The target is nicotinamide-nucleotide amidohydrolase PncC.

Target sequence: MTLARDVVAAAIAKGLTITTAESCTGGMVSAAITDIAGSSAMFERGFVTYSNTAKVEMVSVSEATLDAHGAVSEEVAAQMATGAANAARADVAVSITGIAGPGGSEHKPEGRVCFGVAAGGSVQTKTVEFGPIGRAQVRQRSVEAALTLIAEAIDSL

Starting minibinder sequence: RREAERLLEGATNLAQKSDGTLVIFYKDGSEKVLNRVERDDPNVEWYEYEGIHFALEEQKEIVKALQ

In silico complex, binder last:
Amino acid sequence: MTLARDVVAAAIAKGLTITTAESCTGGMVSAAITDIAGSSAMFERGFVTYSNTAKVEMVSVSEATLDAHGAVSEEVAAQMATGAANAARADVAVSITGIAGPGGSEHKPEGRVCFGVAAGGSVQTKTVEFGPIGRAQVRQRSVEAALTLIAEAIDSL
Amino acid sequence: RREAERLLEGATNLAQKSDGTLVIFYKDGSEKVLNRVERDDPNVEWYEYEGIHFALEEQKEIVKALQ
């Protein structure tokens, strides 16, 4: 059973709904979830907030936070997750903002990806340094990390 | 209690960062950073700001009530 199947099953068993706010993964987390039959019972919607403007407009990220920390930050990831949860009225939201490459961005290295998980009235954040493993691998590894974080959030609720 | 309510006035979210800090986000776009601290009950997550200690679950309830 794949990790996405586990997420879908666990969310359904507990009557929880899930949303996403994706940047560097471009919708791949949402695609992994919706690839599972029956996912409409738990997956509310996904947001692809690829630009900073989209982060502000779609998931209510603060311009001040973007200015202070840059898009690839735990602070922006936290606001992305919270904004998605509120907009979708979802029980769990995961956010992904990072640098898939090639090369770095915002004076930050290739392969840095920040995640946020909004659940239970607060958000937890995490940074993973995947390194310069290539754009496709950074994106795929980010999908796996996001699904793991969702699974952990569901388990804690 | 009153100190927690004053601190959280205007708060929109609480974020637990991987470095062990708690960030309070406010409507005006400002932030306050709280440090994790240890108290008598290890099952309660405690944070500190300017010498005042706050339980995470109490802070969540206050933020929820303010929304």
């Amino acid at each position: 059973m794949t990790l996405a199947r586990d997420v879908v099953a666990a969310a359904i068993a507990k009557g929880l709904t899930i949303t996403t706010a994706e940047s560097c993964t471009g919708g791949m987390v949402s695609a992994a979830i919706t690839d599972i039959a029956g996912s409409s019972a738990m997956f509310e919607r996904g947001f692809v907030t690829y630009s900073n403007t989209a982060k502000v407009e779609m998931v209510s990220v603060s311009e001040a936070t973007l200015d202070a920390h840059g898009a690839v930050s735990e602070e922006v990831a936290a606001q992305m997750a919270t904004g998605a949860a509120n907009a979708a009225r979802a029980d769990v939201a995961v956010s992904i903002t990072g640098i898939a490459g090639p090369g770095g961005s915002e004076h930050k290295p290739e392969g840095r990806v920040c995640f946020g998980v909004a659940a239970g009235g607060s958000v937890q954040t995490k940074t993973v340094e995947f390194g310069p493993i290539g754009r496709a691998q950074v994106r795929q590894r980010s999908v796996e990390a996001a699904l793991t974080l969702i699974a952990e959030a569901i388990d804690s609720l | 209690r009153r100190e927690a309510e004053r601190l959280l006035e205007g708060a929109t979210n609480l974020a637990q960062k991987s470095d062990g800090t708690l960030v309070i986000f406010y409507k005006d776009g400002s932030e306050k950073v709280l440090n994790r601290v240890e108290r008598d009950d290890p099952n309660v997550e405690w944070y500190e700001y300017e010498g005042i200690h706050f339980a995470l679950e109490e802070q969540k309830e206050i933020v929820k009530a303010l929304q």

Every structure and every change in binding described here is a computed prediction, not a measurement.

Does replacing N with I at binder position 13 help or hurt binding? It is predicted to help. N13, in the binder's first strand, hydrogen bonds to T82 on a target helix. Isoleucine gives up that bond but rests against both T82 and Q79, which suggests that a branched, nonpolar side chain suits this helix surface. Elsewhere, the binder's F25 loses touch with the target's A78, and its K60 loses a hydrogen bond to the backbone of the target's G120. This mutant becomes the current lead.

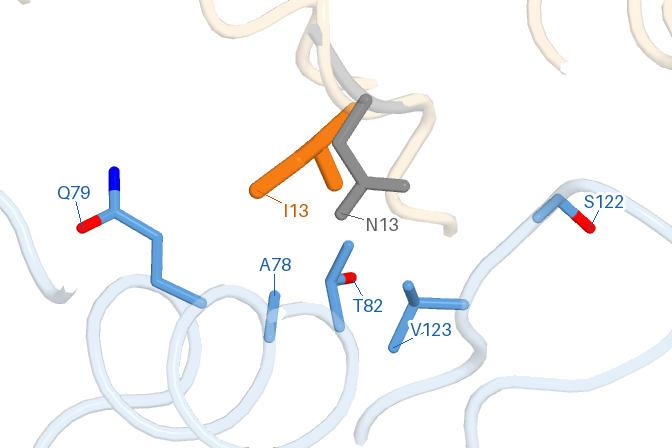
N to I at position 13 near the target's Q79 and T82, with the old side chain in gray, the new one in orange and target residues in blue. Dashes in these pictures mark polar contacts in a single prediction; the description keeps to bonds found in a majority of the models.

Does L to F at position 56 leave binding intact? Yes, and predicted binding improves. L56, in the binder's second helix, makes no lasting contact with the target, whereas the larger phenylalanine reaches S122 on a target strand. The binder's K60 also regains its bond to the target's G120, so the ring may help seat this helix. The current lead now carries both I13 and F56.

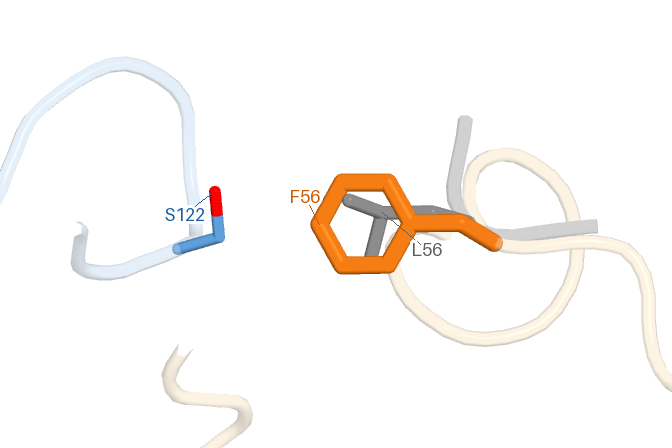
L to F at position 56, with the target's S122.

Does S to Y at position 18 make the complex less stable? Yes, it is predicted to be far less stable. S18, in the loop after the binder's first strand, hydrogen bonds to the target's E74 through both its side chain and its backbone. Tyrosine keeps a backbone bond to the target's T125 and lies against K126, but the bonds to E74 vanish, as does the binder's K60 bond to G120. A hydroxyl at the end of a long ring apparently cannot stand in for that of serine.

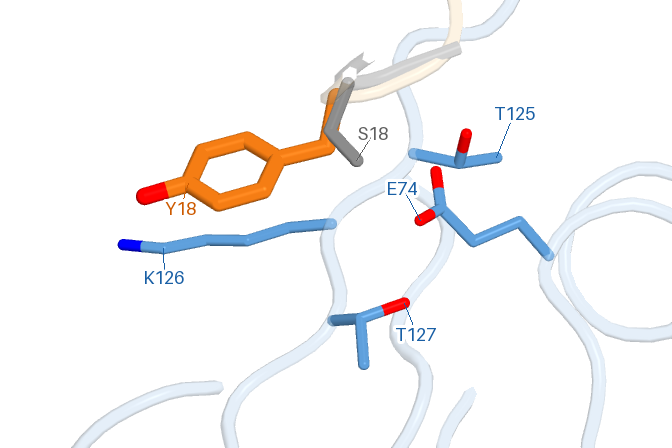
S to Y at position 18, with the target's E74, T125 and K126.

True or false: the mutant with Q to S at position 16 binds less tightly than the current lead? True, its predicted binding is weaker. Q16 pairs the binder's first strand with a target strand through backbone hydrogen bonds to V123 and T125. Serine preserves the pairing and touches the target's Q124, but a further hydrogen bond to T125 disappears, along with the binder's K60 bond to G120. Backbone pairing alone does not seem to be enough here.

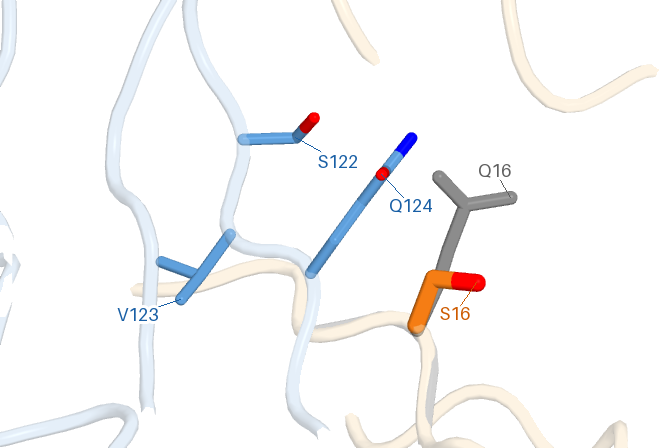
Q to S at position 16, with the target's S122, V123 and Q124.

Is E to D at position 31 a help or a hindrance? It is a large hindrance to predicted binding. E31, in the binder's third strand, leans on the target's H69 and hydrogen bonds to it. Aspartate has the same charge but is one carbon shorter, and only grazes H69, so reach probably matters. The binder's second helix is affected too: V63 gains contact with the target's G121, while F56 and K60 leave the target's S122 and the bond to G120 breaks.

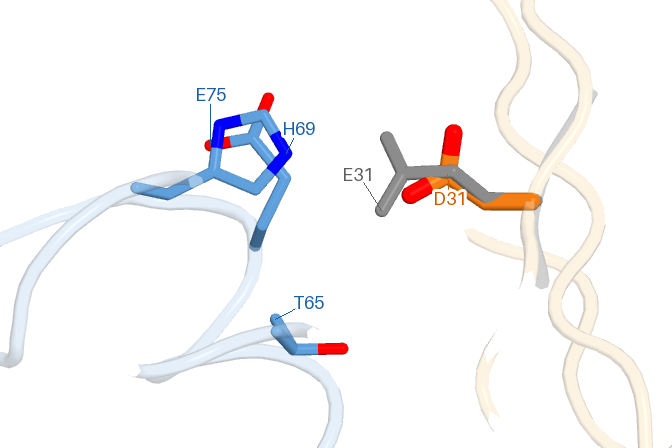
E to D at position 31, with the target's T65, H69 and E75.

Does binding hold up after L to H at position 14? No, the replacement is predicted to impair it. L14, in the binder's first strand, forms a backbone hydrogen bond with the target's V123, which histidine merely brushes. The binder's A15 now touches V123, but its F56 loses the target's S122 and its K60 loses the bond to G120. A side chain can evidently influence strand pairing even when the backbone makes the contact.

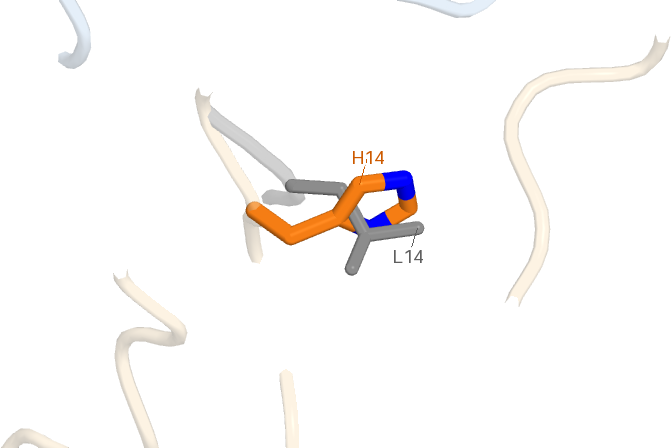
L to H at position 14, with no target residue close enough to be drawn.

Does F to V at position 56 destabilize the association? Yes, the modelled association is much less stable. The short valine has no steady contact with the target, so the ring's contact with S122 is gone, and the binder's K60 loses both S122 and its bond to G120. Neither leucine nor valine holds on to the target from here, which suggests that the size or flat shape of phenylalanine matters beyond being hydrophobic.

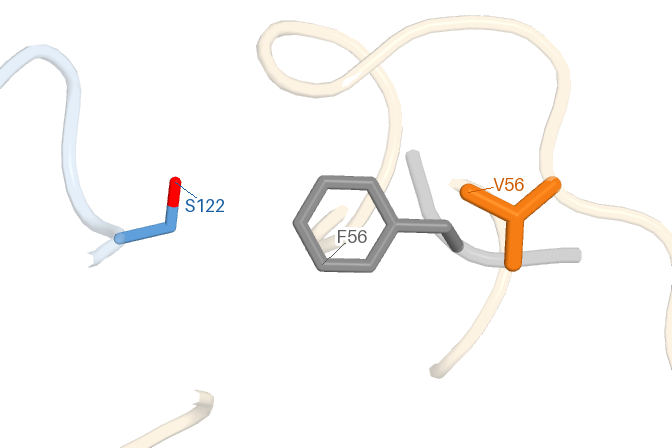
F to V at position 56, with the target's S122.

Is it true that F to L at position 25 loosens the binder's grip? True, the mutant is predicted to bind far less tightly. F25 extends from the binder's second strand to lie against E75 and Q79 on the target helix. Leucine only skims the target's E75 and A78, and a new contact between the binder's I13 and the target's V123 does not compensate. The broad ring probably covers a surface that leucine cannot.

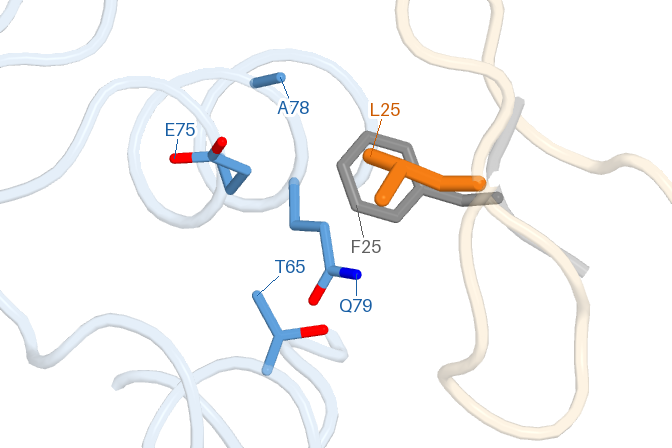
F to L at position 25, with the target's E75, A78 and Q79.

Does K to N at position 60 hurt or help? It hurts predicted binding. From the binder's second helix, K60 stretches along the target's G121 and S122 and donates a hydrogen bond to the backbone of G120. Asparagine can donate hydrogen bonds too, but it makes only glancing contact with these residues, most likely because it is too short.

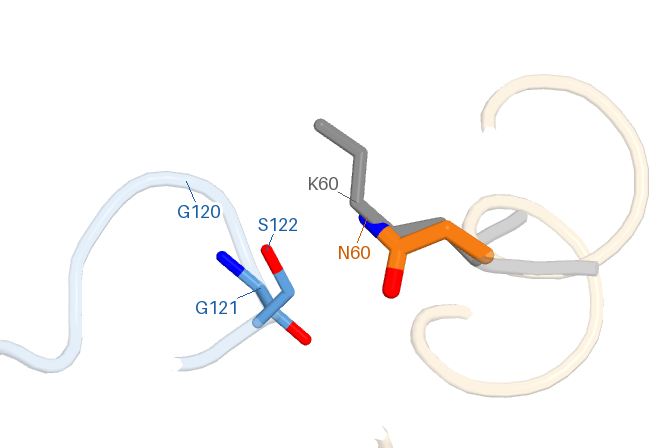
K to N at position 60, with the target's G120, G121 and S122.

Is binding preserved with A to F at position 15? No, predicted binding suffers badly. A15, in the binder's first strand, sits just within reach of the target's A78 and V123. Phenylalanine presses against these and also E74, E75 and T125, while the binder's F25 picks up the target's T65. Yet the binder's L14 loses its backbone bond to V123, and its F56 leaves S122. The ring seems to act as a wedge, adding contacts of its own while prying the paired strands apart.

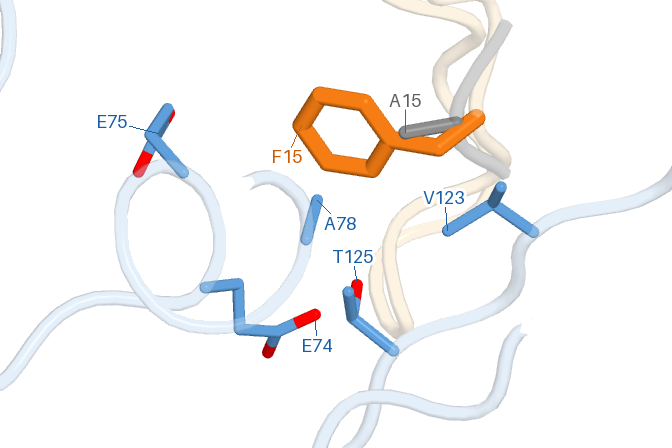
A to F at position 15, with the target's E74, E75, A78, V123 and T125.

Is the complex less stable with S to E at position 18? Yes, its computed stability drops sharply. Glutamate keeps the backbone bond to the target's T125 and forms a salt bridge with K126, but, like tyrosine, forfeits the hydrogen bonds to E74. The binder also loses K17's packing against the target's E75, F56's contact with S122 and K60's bond to G120. Both replacements at this position point to the value of a small side chain that can bond to E74.

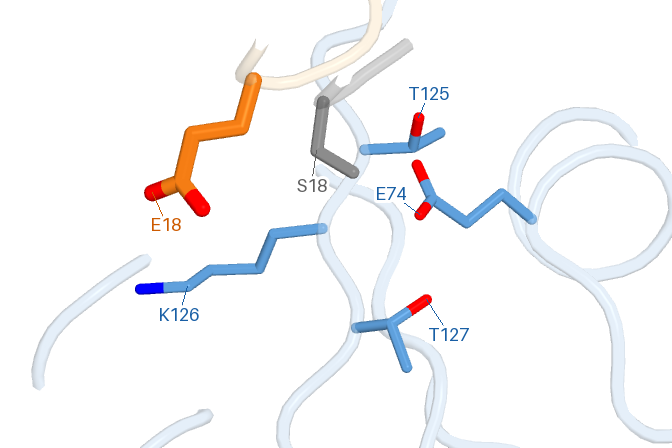
S to E at position 18, with the target's E74, T125 and K126.

True or false: F to Y at position 25 gives a weaker binder than the current lead? True, it is predicted to be far weaker. Tyrosine adds only a hydroxyl to the ring that lies against the target's E75 and Q79, yet the mutant cannot be placed on the target with any confidence. The hydroxyl may be hard to accommodate, but there are no reliable contacts to confirm that.

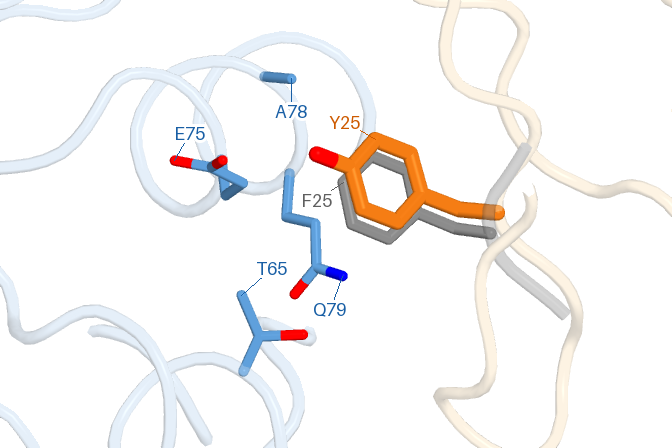
F to Y at position 25, with the target's E75, A78 and Q79.

Does Q to H at position 16 work for or against binding? It works strongly against it in the prediction. Histidine retains glutamine's hydrogen bonds to the target's V123 and T125 and adds contact with Q124, so the local contacts do not explain the result. The visible losses are in the binder's second helix, where F56 and K60 both let go of the target's S122 and the bond to G120 disappears.

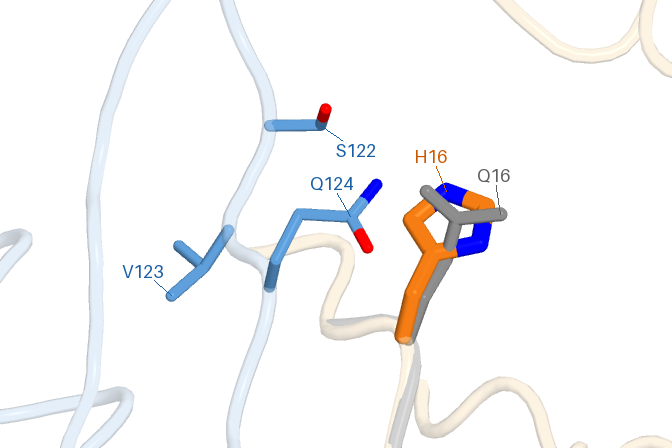
Q to H at position 16, with the target's S122, V123 and Q124.

Does E to T at position 31 leave binding unharmed? No, it is expected to weaken it. Threonine removes a negative charge from beside the target's E75, and the binder's F25 regains the target's A78, but position 31 no longer makes any steady contact. As with aspartate, the likely cost is a side chain too short to hold the target's H69.

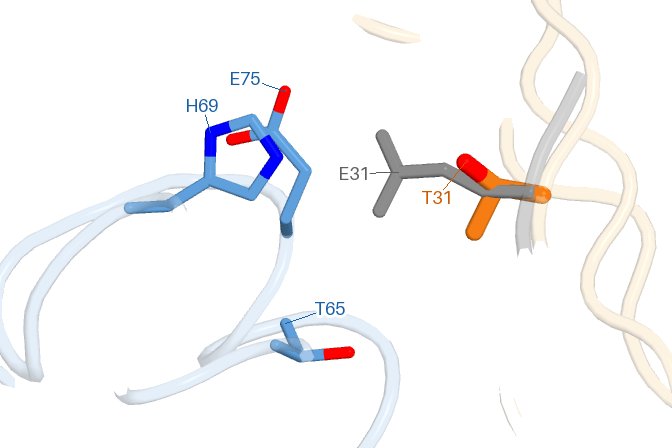
E to T at position 31, with the target's T65, H69 and E75.

Does Q to Y at position 16 make the association less stable? Yes, the predicted loss is large. Backbone pairing with the target's V123 and T125 survives, though the additional bond to T125 does not. Tyrosine settles against the target's S122, while the binder's F56 loses that same residue and its K60 loses the bond to G120. Since histidine also displaces F56 from S122, a ring here may crowd the binder's second helix.

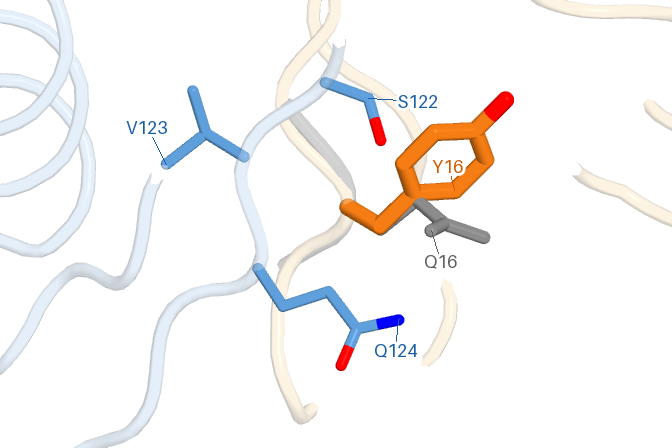
Q to Y at position 16, with the target's S122, V123 and Q124.

Is it true that the mutant with Q to M at position 59 binds less tightly than the current lead? False, it is predicted to bind more tightly. Neither residue makes steady contact with the target from this spot in the binder's second helix, so the contacts offer no explanation. Methionine might steady the helix that carries F56 and K60, but that is a guess. The replacement is kept.

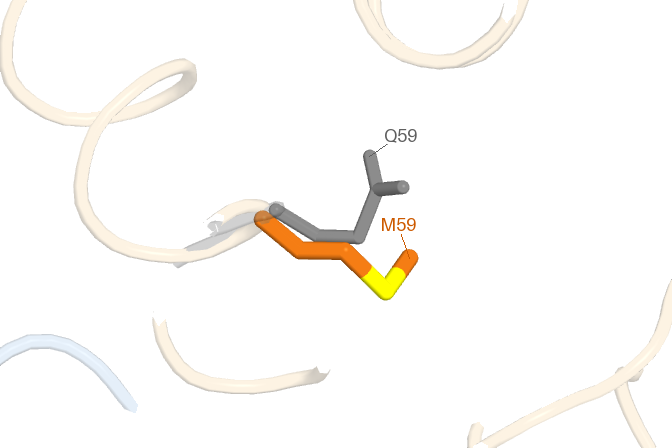
Q to M at position 59, with no target residue close enough to be drawn.

The best design overall combines N to I at position 13, L to F at position 56 and Q to M at position 59. It is predicted to bind far better than the starting design, and its interface is modelled with confidence.

Final sequence: RREAERLLEGATILAQKSDGTLVIFYKDGSEKVLNRVERDDPNVEWYEYEGIHFAFEEMKEIVKALQ

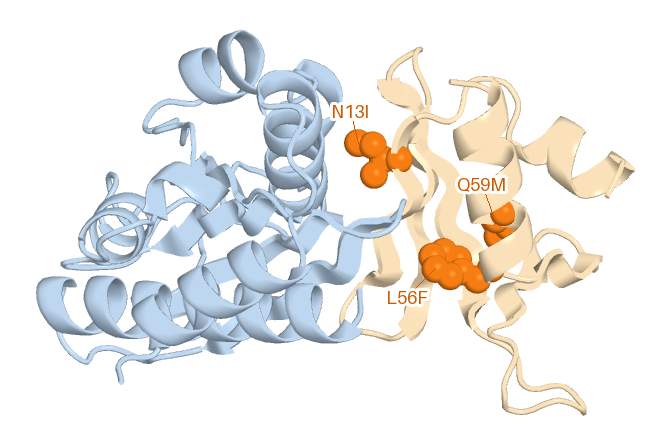
The whole final complex, with the target in pale blue, the binder in pale orange and the side chains that differ from the start as orange spheres.

For this target, the predictions favor a binder that pairs its backbone with the target's V123 and T125 through L14, Q16 and S18. Along that stretch of the binder, they prefer leucine to histidine at 14, a small alanine to phenylalanine at 15, and glutamine to serine or a ring at 16. Against the target's helices, they favor a nonpolar I13 on Q79 and T82, a small S18 bonding to E74, a plain phenyl ring at 25 on E75 and Q79, and an E31 long enough to reach H69. The binder's K17 adds a salt bridge to the target's E75, though no mutant tests it.

In the binder's second helix, the predictions favor an aromatic F56 and a long K60 against the target's S122, with methionine at 59. The bond from K60 to the target's G120 comes and goes and is not a steady feature of the final design, so it appears dispensable. The changes to avoid are shortening side chains that must reach the target, adding a hydroxyl to the ring at 25, and gaining new contacts at the expense of the strand pairing or the hydrogen bonds to the target's E74.